Reading a minibinder interface on a Cytophagales response regulator

The starting design is an 82-residue helical minibinder that lays its first helix across its target, a response regulator transcription factor from Cytophagales (possibly just one domain of it). Nothing here has been measured: the structures are predictions, and every binding outcome is inferred from them.

Target: MPDKITSREMQILNLIANEHTIEQIAEKLQISISTVESHRRNMFRKTGVKSVVGLIKEAIKQNWISIEST

Starting design: MDDDDDDDDDRSRKEEKRIIKVVKLIKKLDKLKNKLGNSPAGKEKIEKIESYLDRADKTGDPKKLYKVLKKYIKELLEKLKK

The predicted pose of the binder on its target:
């Protein structure tokens, strides 16, 4: 059974794509930095990418994020 | 405030800021691909730049990747926007 990107992981992915640091994401979502890092690592595992660059390229490919944000 | 091990947190935060800048440039590259995809000459340019970026990404050096991305994407954006 393939692992799916959760709604929380998708939320964090969109914040990363909108140029938020892990520190800013943690503050915005009221969770620890460690928790944000864990979500990011889970996304790496689920998508098979090895870097944030790979994650963003995959997200654009899958149309999970908008790159037209103002 | 003499911290022996707190430099690791500073370094991690600095690396995260660099990664965010790389994300910004990847998004701009994708936008350029969409704008240039209707022209064979533009498509060819983007493919060449992506080849260089892929090689830089594989080095595992985010500082080098950022410098290469910034240079090439900025040059393309200026040519497109003129």
């Amino acid at each position: 059974m393939p692992d799916k990107i959760t709604s929380r992981e998708m939320q964090i992915l969109n914040l990363i794509a909108n140029e938020h640091t892990i520190e800013q994401i943690a503050e915005k979502l009221q969770i620890s930095i460690s928790t944000v890092e864990s979500h990011r690592r889970n996304m790496f595992r689920k998508t098979g990418v090895k870097s944030v660059v790979g994650l963003i390229k995959e997200a654009i490919k899958q149309n999970w994020i908008s790159i037209e944000s103002t | 405030m003499d911290d022996d091990d707190d430099d690791d947190d500073d370094r991690s935060r600095k690396e995260e800021k660099r990664i965010i800048k790389v994300v910004k440039l990847i998004k701009k590259l994708d936008k350029l691909k969409n704008k240039l995809g209707n022209s064979p000459a533009g498509k060819e340019k983007i493919e060449k730049i992506e080849s260089y970026l892929d090689r830089a990404d594989k080095t595992g050096d985010p500082k080098k990747l950022y410098k290469v991305l910034k240079k090439y994407i900025k040059e393309l954006l200026e040519k497109l926007k003129k």

At one end of that helix, binder Arg13 and Glu16 form salt bridges with target Glu23 and Arg40. Binder Ile19, Val22, Val23 and Ile26 cover a hydrophobic patch that includes target Val52, Val53 and Ile56, while Ile20 and Lys24 meet the target loop around Glu19. Further along, binder Lys27 hydrogen bonds to the backbone of target Ala17, and Asp30 rests against target Ile60 and Ile67. From the third helix, Leu65 reaches target Val53.

Trial 1. I20V/D57R changes binder Ile20, which lies against target Glu19, His20 and Thr21, and Asp57, which grazes target Ser51 and Val53. The design ranks about level with the start, which is kept. The binder takes a different pose, with Val20 touching only target Glu19 and Arg57 hydrogen bonding to target Asn63. That shift makes either substitution hard to judge.

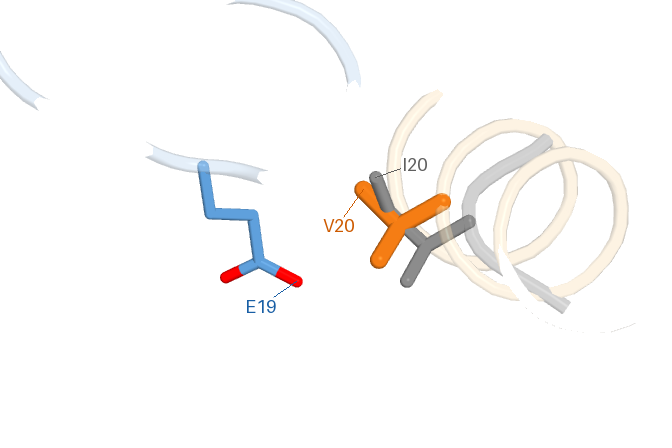
I20V near target Glu19, with the old binder laid onto the new pose; the old side chain is gray, the new one orange and the target blue. Throughout, dashed lines are the polar contacts of just the one model drawn; the discussion ignores those that don't recur across predictions.

Trial 2. I20V alone trims a methyl group from the side chain facing target Glu19, His20 and Thr21. Computed binding goes up, and this becomes the best design so far. Val20 keeps target Glu19 and Thr21 but lets go of His20, and binder Glu50 gains a salt bridge with target Lys57. The smaller side chain may let the helix settle more comfortably against the loop.

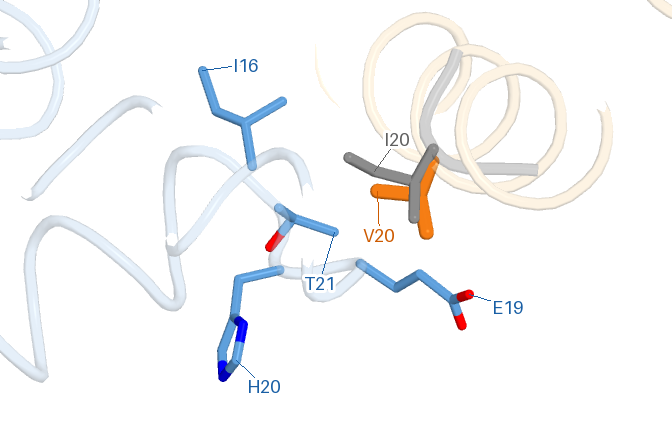
I20V with target Ile16, Glu19, His20 and Thr21.

Trial 3. R13Y/E16M replaces binder Arg13, now without a lasting contact, and Glu16, which touches target Ile22 and pairs with Arg40, close to the like-charged Glu37. The design ranks far lower, and the prediction cannot place it reliably. Losing the salt bridge to target Arg40 is a plausible cause, though the tyrosine may contribute.

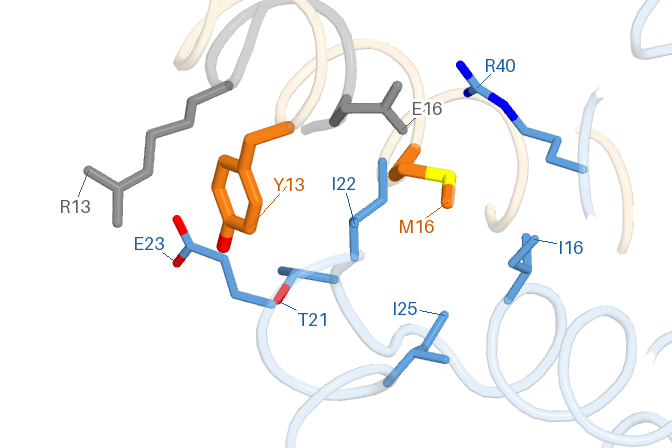
R13Y/E16M with target Ile22, Glu23 and Arg40.

Trial 4. K17M/V20N alters binder Lys17, which has no regular partner, and Val20, which sits against target Glu19 and Thr21. Computed binding goes down, and no dependable pose emerges. Asparagine is polar and a poor helix former, so it may suit this spot less than valine or isoleucine, but Met17 could also be responsible.

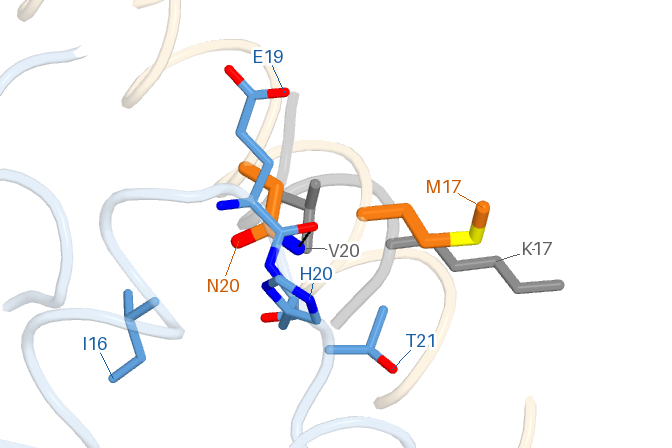
K17M/V20N with target Glu19, His20 and Thr21.

Trial 5. K28R exchanges one positive side chain for another at a first-helix position that does not engage the target. The ranking is essentially unchanged, and the substitution is not kept. Arg28 finds no partner either, which probably explains the indifference.

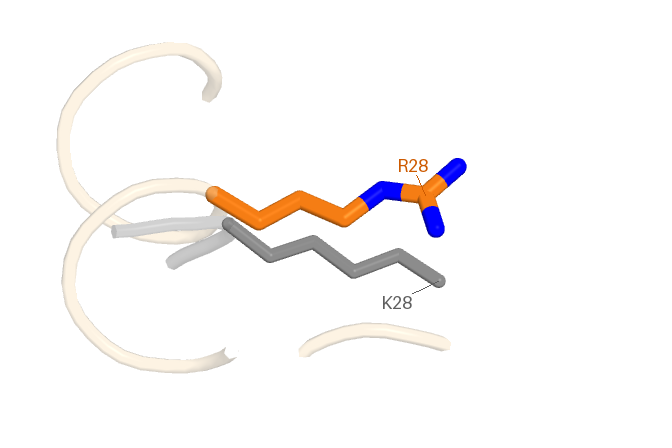
K28R, with no target residue close enough to be drawn.

Trial 6. N34H/D57E changes binder Asn34, which is clear of the target, and Asp57 on the second helix, which now hydrogen bonds to target Ser51 and touches Val53. Computed binding holds about steady, so the best design so far stays. His34 contacts nothing, while Glu57 keeps a bond to target Ser51 and adds one to the backbone of Gly54. Giving up the Val53 contact for that bond looks like an even trade.

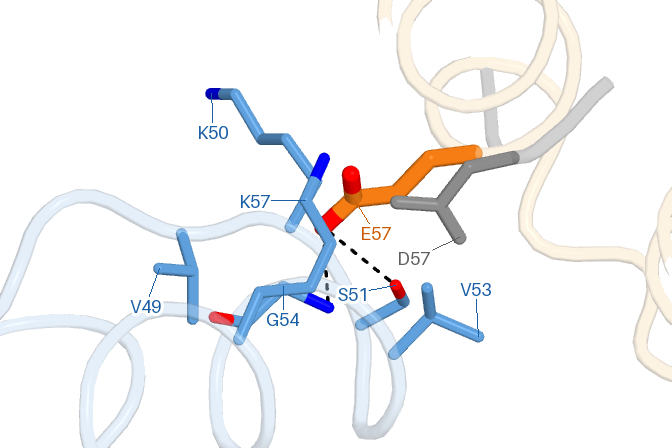
D57E with target Ser51, Val53, Gly54 and Lys57.

Trial 7. D30Y/N34H replaces binder Asp30, which rests against target Ile60 and Ile67, along with the unengaged Asn34. The design is predicted to bind better, and both substitutions are carried forward. Tyr30 covers both isoleucines and reaches target Lys57, while His34 still touches nothing. Binder Asp57 switches from target Ser51 to a salt bridge with Lys57, displacing Glu50 as its partner, and the backbone of binder Leu53 also bonds to that lysine. An aromatic ring should suit this hydrophobic surface better than a carboxylate, making Tyr30 the likelier contributor, although it is never tested alone.

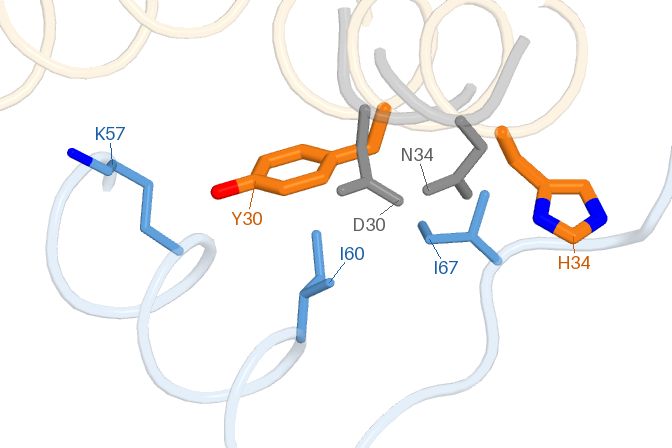
D30Y/N34H with target Lys57, Ile60 and Ile67.

Trial 8. R55E/K64V removes positive charges from the binder's second and third helices, at positions that make no persistent target contact. The design ranks about the same and is set aside. Neither new side chain reaches the target, though binder Ile26 picks up target Ile56. Charge at these positions seems to matter little.

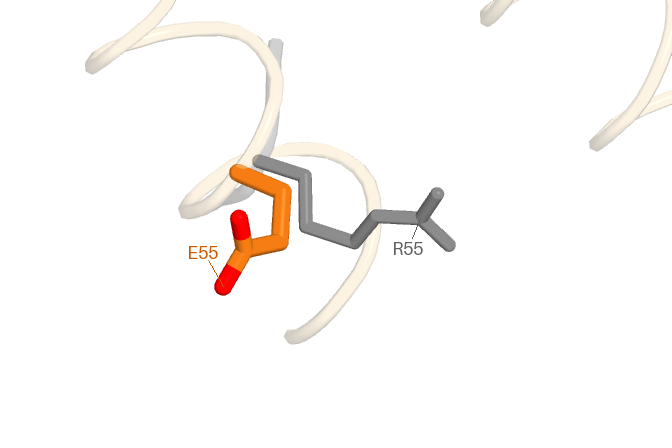
R55E, with no target residue near enough to show.

Trial 9. K27I/K48E changes binder Lys27, which bonds to the backbone of target Ala17 and now forms a salt bridge with Glu19, and Lys48, which lies off the interface. This version is predicted to bind worse. Ile27 only skims target Ala17 and nearby isoleucines, and Glu48 has no partner. Light hydrophobic contact probably cannot replace the lysine's polar bonds, though the charge reversal at 48 is not ruled out.

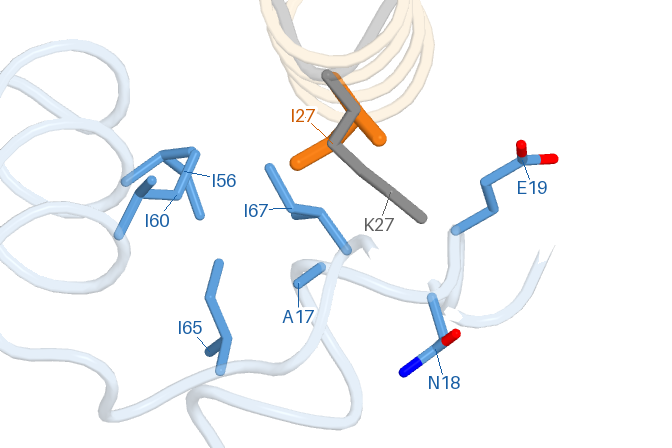
K27I with target Ala17, Glu19, Ile56, Ile60, Ile65 and Ile67.

Trial 10. I19F/K63E alters binder Ile19, which leans on target Val52, and Lys63, which has no target partner. Computed binding goes down. Phe19 touches both target Val52 and Val53, and Glu63 stays unengaged. However, binder Lys27 loses its salt bridge with target Glu19, and Leu53 its backbone bond to target Lys57. The bulky ring may nudge the binder out of its seat.

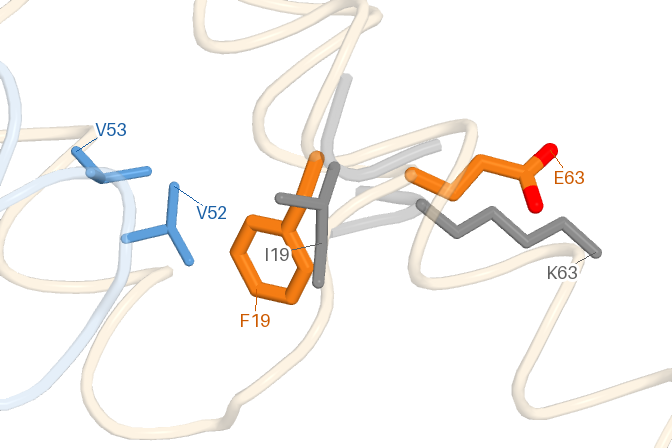
I19F/K63E with target Val52 and Val53.

Trial 11. K24E/I26L changes binder Lys24, which lies against target Glu19, and Ile26, which touches target Val53. The result ranks lower. Leu26 reaches target Ile56 as well as Val53, but Glu24 puts a negative charge beside target Glu19, whose salt bridge with binder Lys27 disappears. Repulsion is the natural suspect, though the leucine's share is unknown.

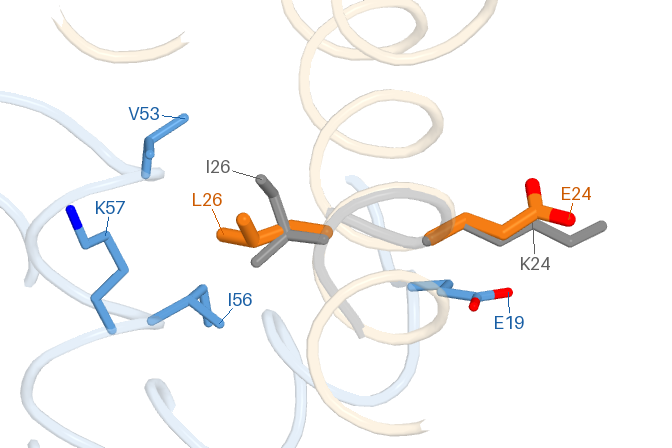
K24E/I26L with target Glu19, Val53 and Ile56.

Trial 12. K27R/D57L replaces binder Lys27, bonded to target Ala17 and Glu19, and Asp57, paired with target Lys57. Computed binding goes down sharply. Arg27 keeps the Glu19 salt bridge and reaches target Ile67 and Thr70, but loses the bond to Ala17. Leu57 touches target Lys57 without being able to offset its charge. Either loss could matter, and they may add up.

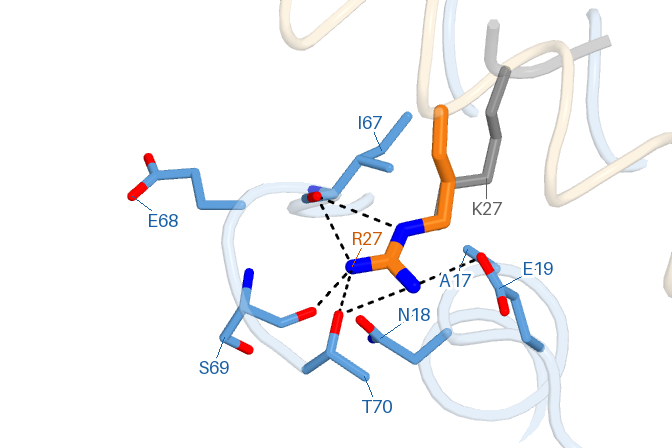
K27R with target Ala17, Glu19, Ile67 and Thr70.

Trial 13. L53D/A56I changes two second-helix residues: Leu53, whose backbone bonds to target Lys57, and Ala56, which brushes target Val53. The design is predicted to bind worse. Asp53 makes only glancing contact with target Lys57, and Ile56 with target Val53 and Lys57. The backbone bond is gone, perhaps because aspartate unsettles the helix or isoleucine crowds it.

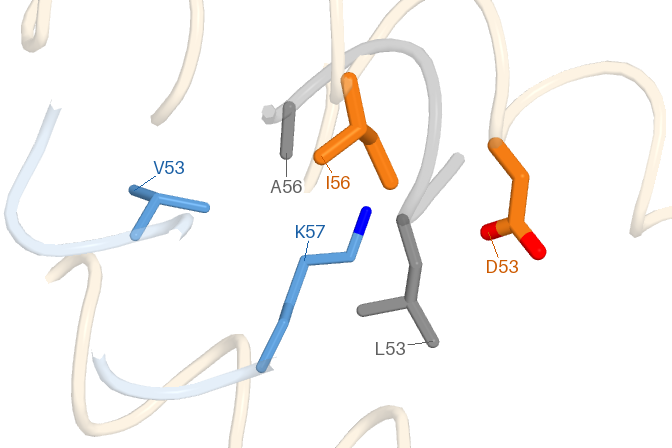
L53D/A56I with target Val53 and Lys57.

Trial 14. E16K/D57Y replaces binder Glu16 and Asp57, the salt-bridge partners of target Arg40 and Lys57. The design ranks far lower and has no trustworthy pose. Removing both acids, and placing a lysine near target Arg40, probably undermines both ends of the interface.

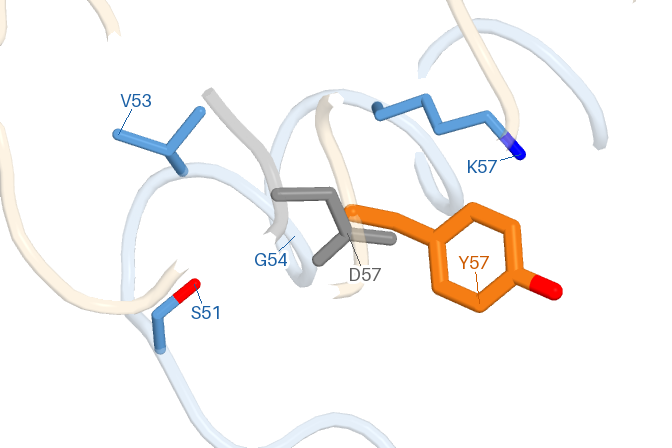
D57Y with target Ser51, Val53, Gly54 and Lys57.

Trial 15. V23A shrinks the binder side chain that sits against target Ile56, in the middle of the interface. Computed binding goes down by a large margin. Ala23 still touches target Ile56, but binder Lys27 loses its salt bridge with target Glu19, and Leu53 its backbone bond to target Lys57. This lone substitution suggests that valine's bulk fills the hydrophobic center and holds the surrounding contacts in register.

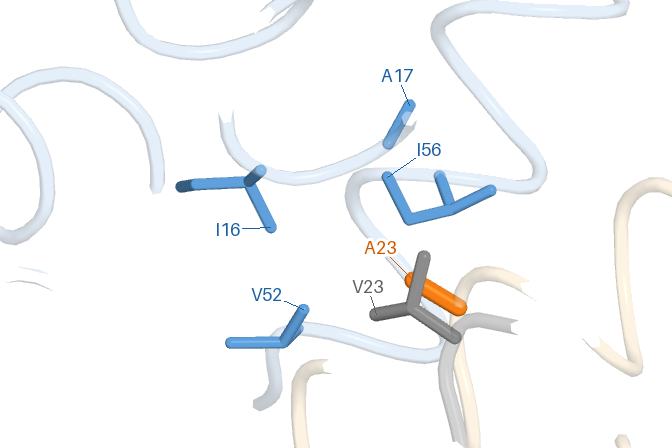
V23A with target Ile16, Ala17, Val52 and Ile56.

Trial 16. K28R/D57E changes binder Lys28, still clear of the target, and Asp57, which pairs with target Lys57. The design ranks far higher and becomes the best design so far. Arg28 has no contact. Glu57 keeps the salt bridge, lies against target Gly54 and adds a backbone hydrogen bond with Ser51, although binder Leu53 loses its backbone bond. The longer acid is the likelier contributor, but neither substitution is isolated here. Both appear in earlier trials without a gain, so the benefit may depend on Tyr30 being present.

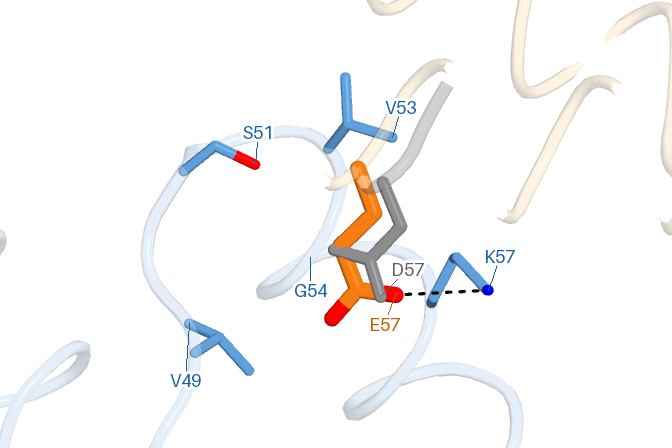
D57E with target Ser51, Gly54 and Lys57.

Trial 17. E16M/I26T replaces binder Glu16, the partner of target Arg40, and Ile26, which rests on target Val53. This design is predicted to bind far worse. Met16 touches target Ile16 and Ile22, and Thr26 meets target Val53 and Ile56. Binder Glu15 takes over Arg40, but the salt bridges from binder Lys27 and Asp54 to target Glu19 and Lys57 vanish. The helix may shift to supply the missing acid, and a hydroxyl on the hydrophobic patch could add to the cost.

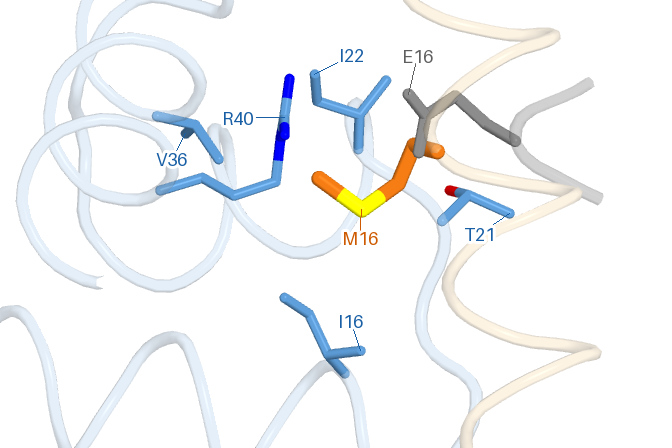
E16M with target Ile16, Ile22 and Arg40.

Trial 18. K24T/D54K changes binder Lys24, beside target Glu19, and Asp54, which now forms a salt bridge with target Lys57. Computed binding goes down steeply. Thr24 stays against target Glu19 and hydrogen bonds to it, while Lys54 hardly meets target Lys57. Turning an attractive charge pair into a repulsive one is the likelier cause, though the lost charge at 24 may count too.

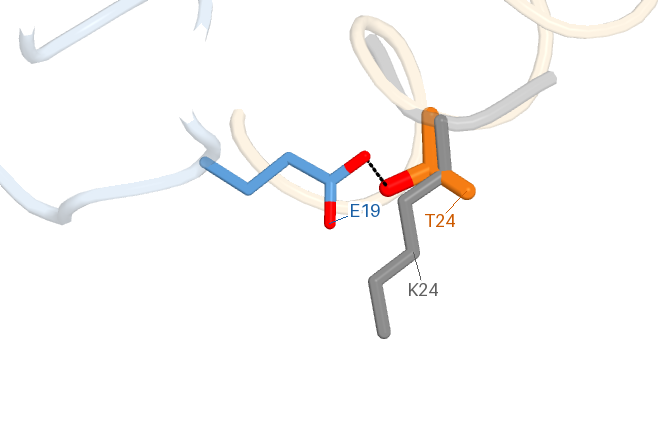
K24T with target Glu19.

The best design overall comes from trial 16 and carries I20V/K28R/D30Y/N34H/D57E. It ranks far higher than the start, and its interface is predicted with confidence.

Final design: MDDDDDDDDDRSRKEEKRIVKVVKLIKRLYKLKHKLGNSPAGKEKIEKIESYLDRAEKTGDPKKLYKVLKKYIKELLEKLKK

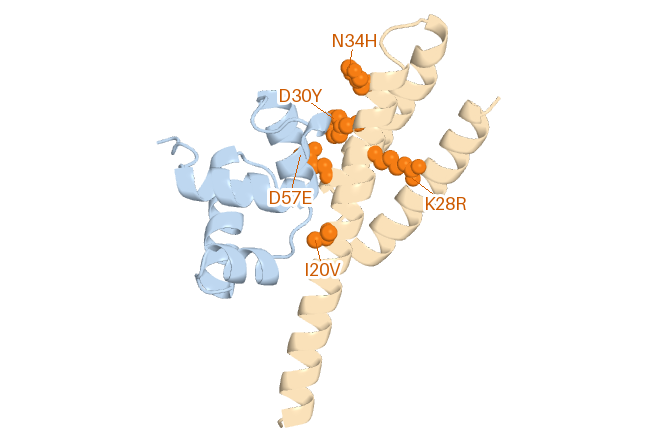
The final complex, with the target pale blue, the binder pale orange and side chains that differ from the start as orange spheres.

The predictions favor a hydrophobic center with matched charges around it. Binder Ile19, Val23 and Ile26 cover target Val52, Ile56 and Val53, valine at 20 fits the Glu19 loop, and tyrosine at 30 spans target Lys57, Ile60 and Ile67. Around these, the favored arrangement has Glu16 facing target Arg40, Arg13 facing target Glu23, Lys24 and Lys27 beside target Glu19, and Asp54 and Glu57 at target Lys57. Binder positions 28, 34, 55 and 64 make no lasting contact and appear more forgiving.

The clearest thing to avoid is shrinking binder Val23 to alanine. On the less certain evidence of paired substitutions, the predictions also disfavor removing the acids at 16, 54 or 57, replacing Lys27, putting an acid at 24, and introducing a bulky ring at 19 or polar side chains at 20 or 26.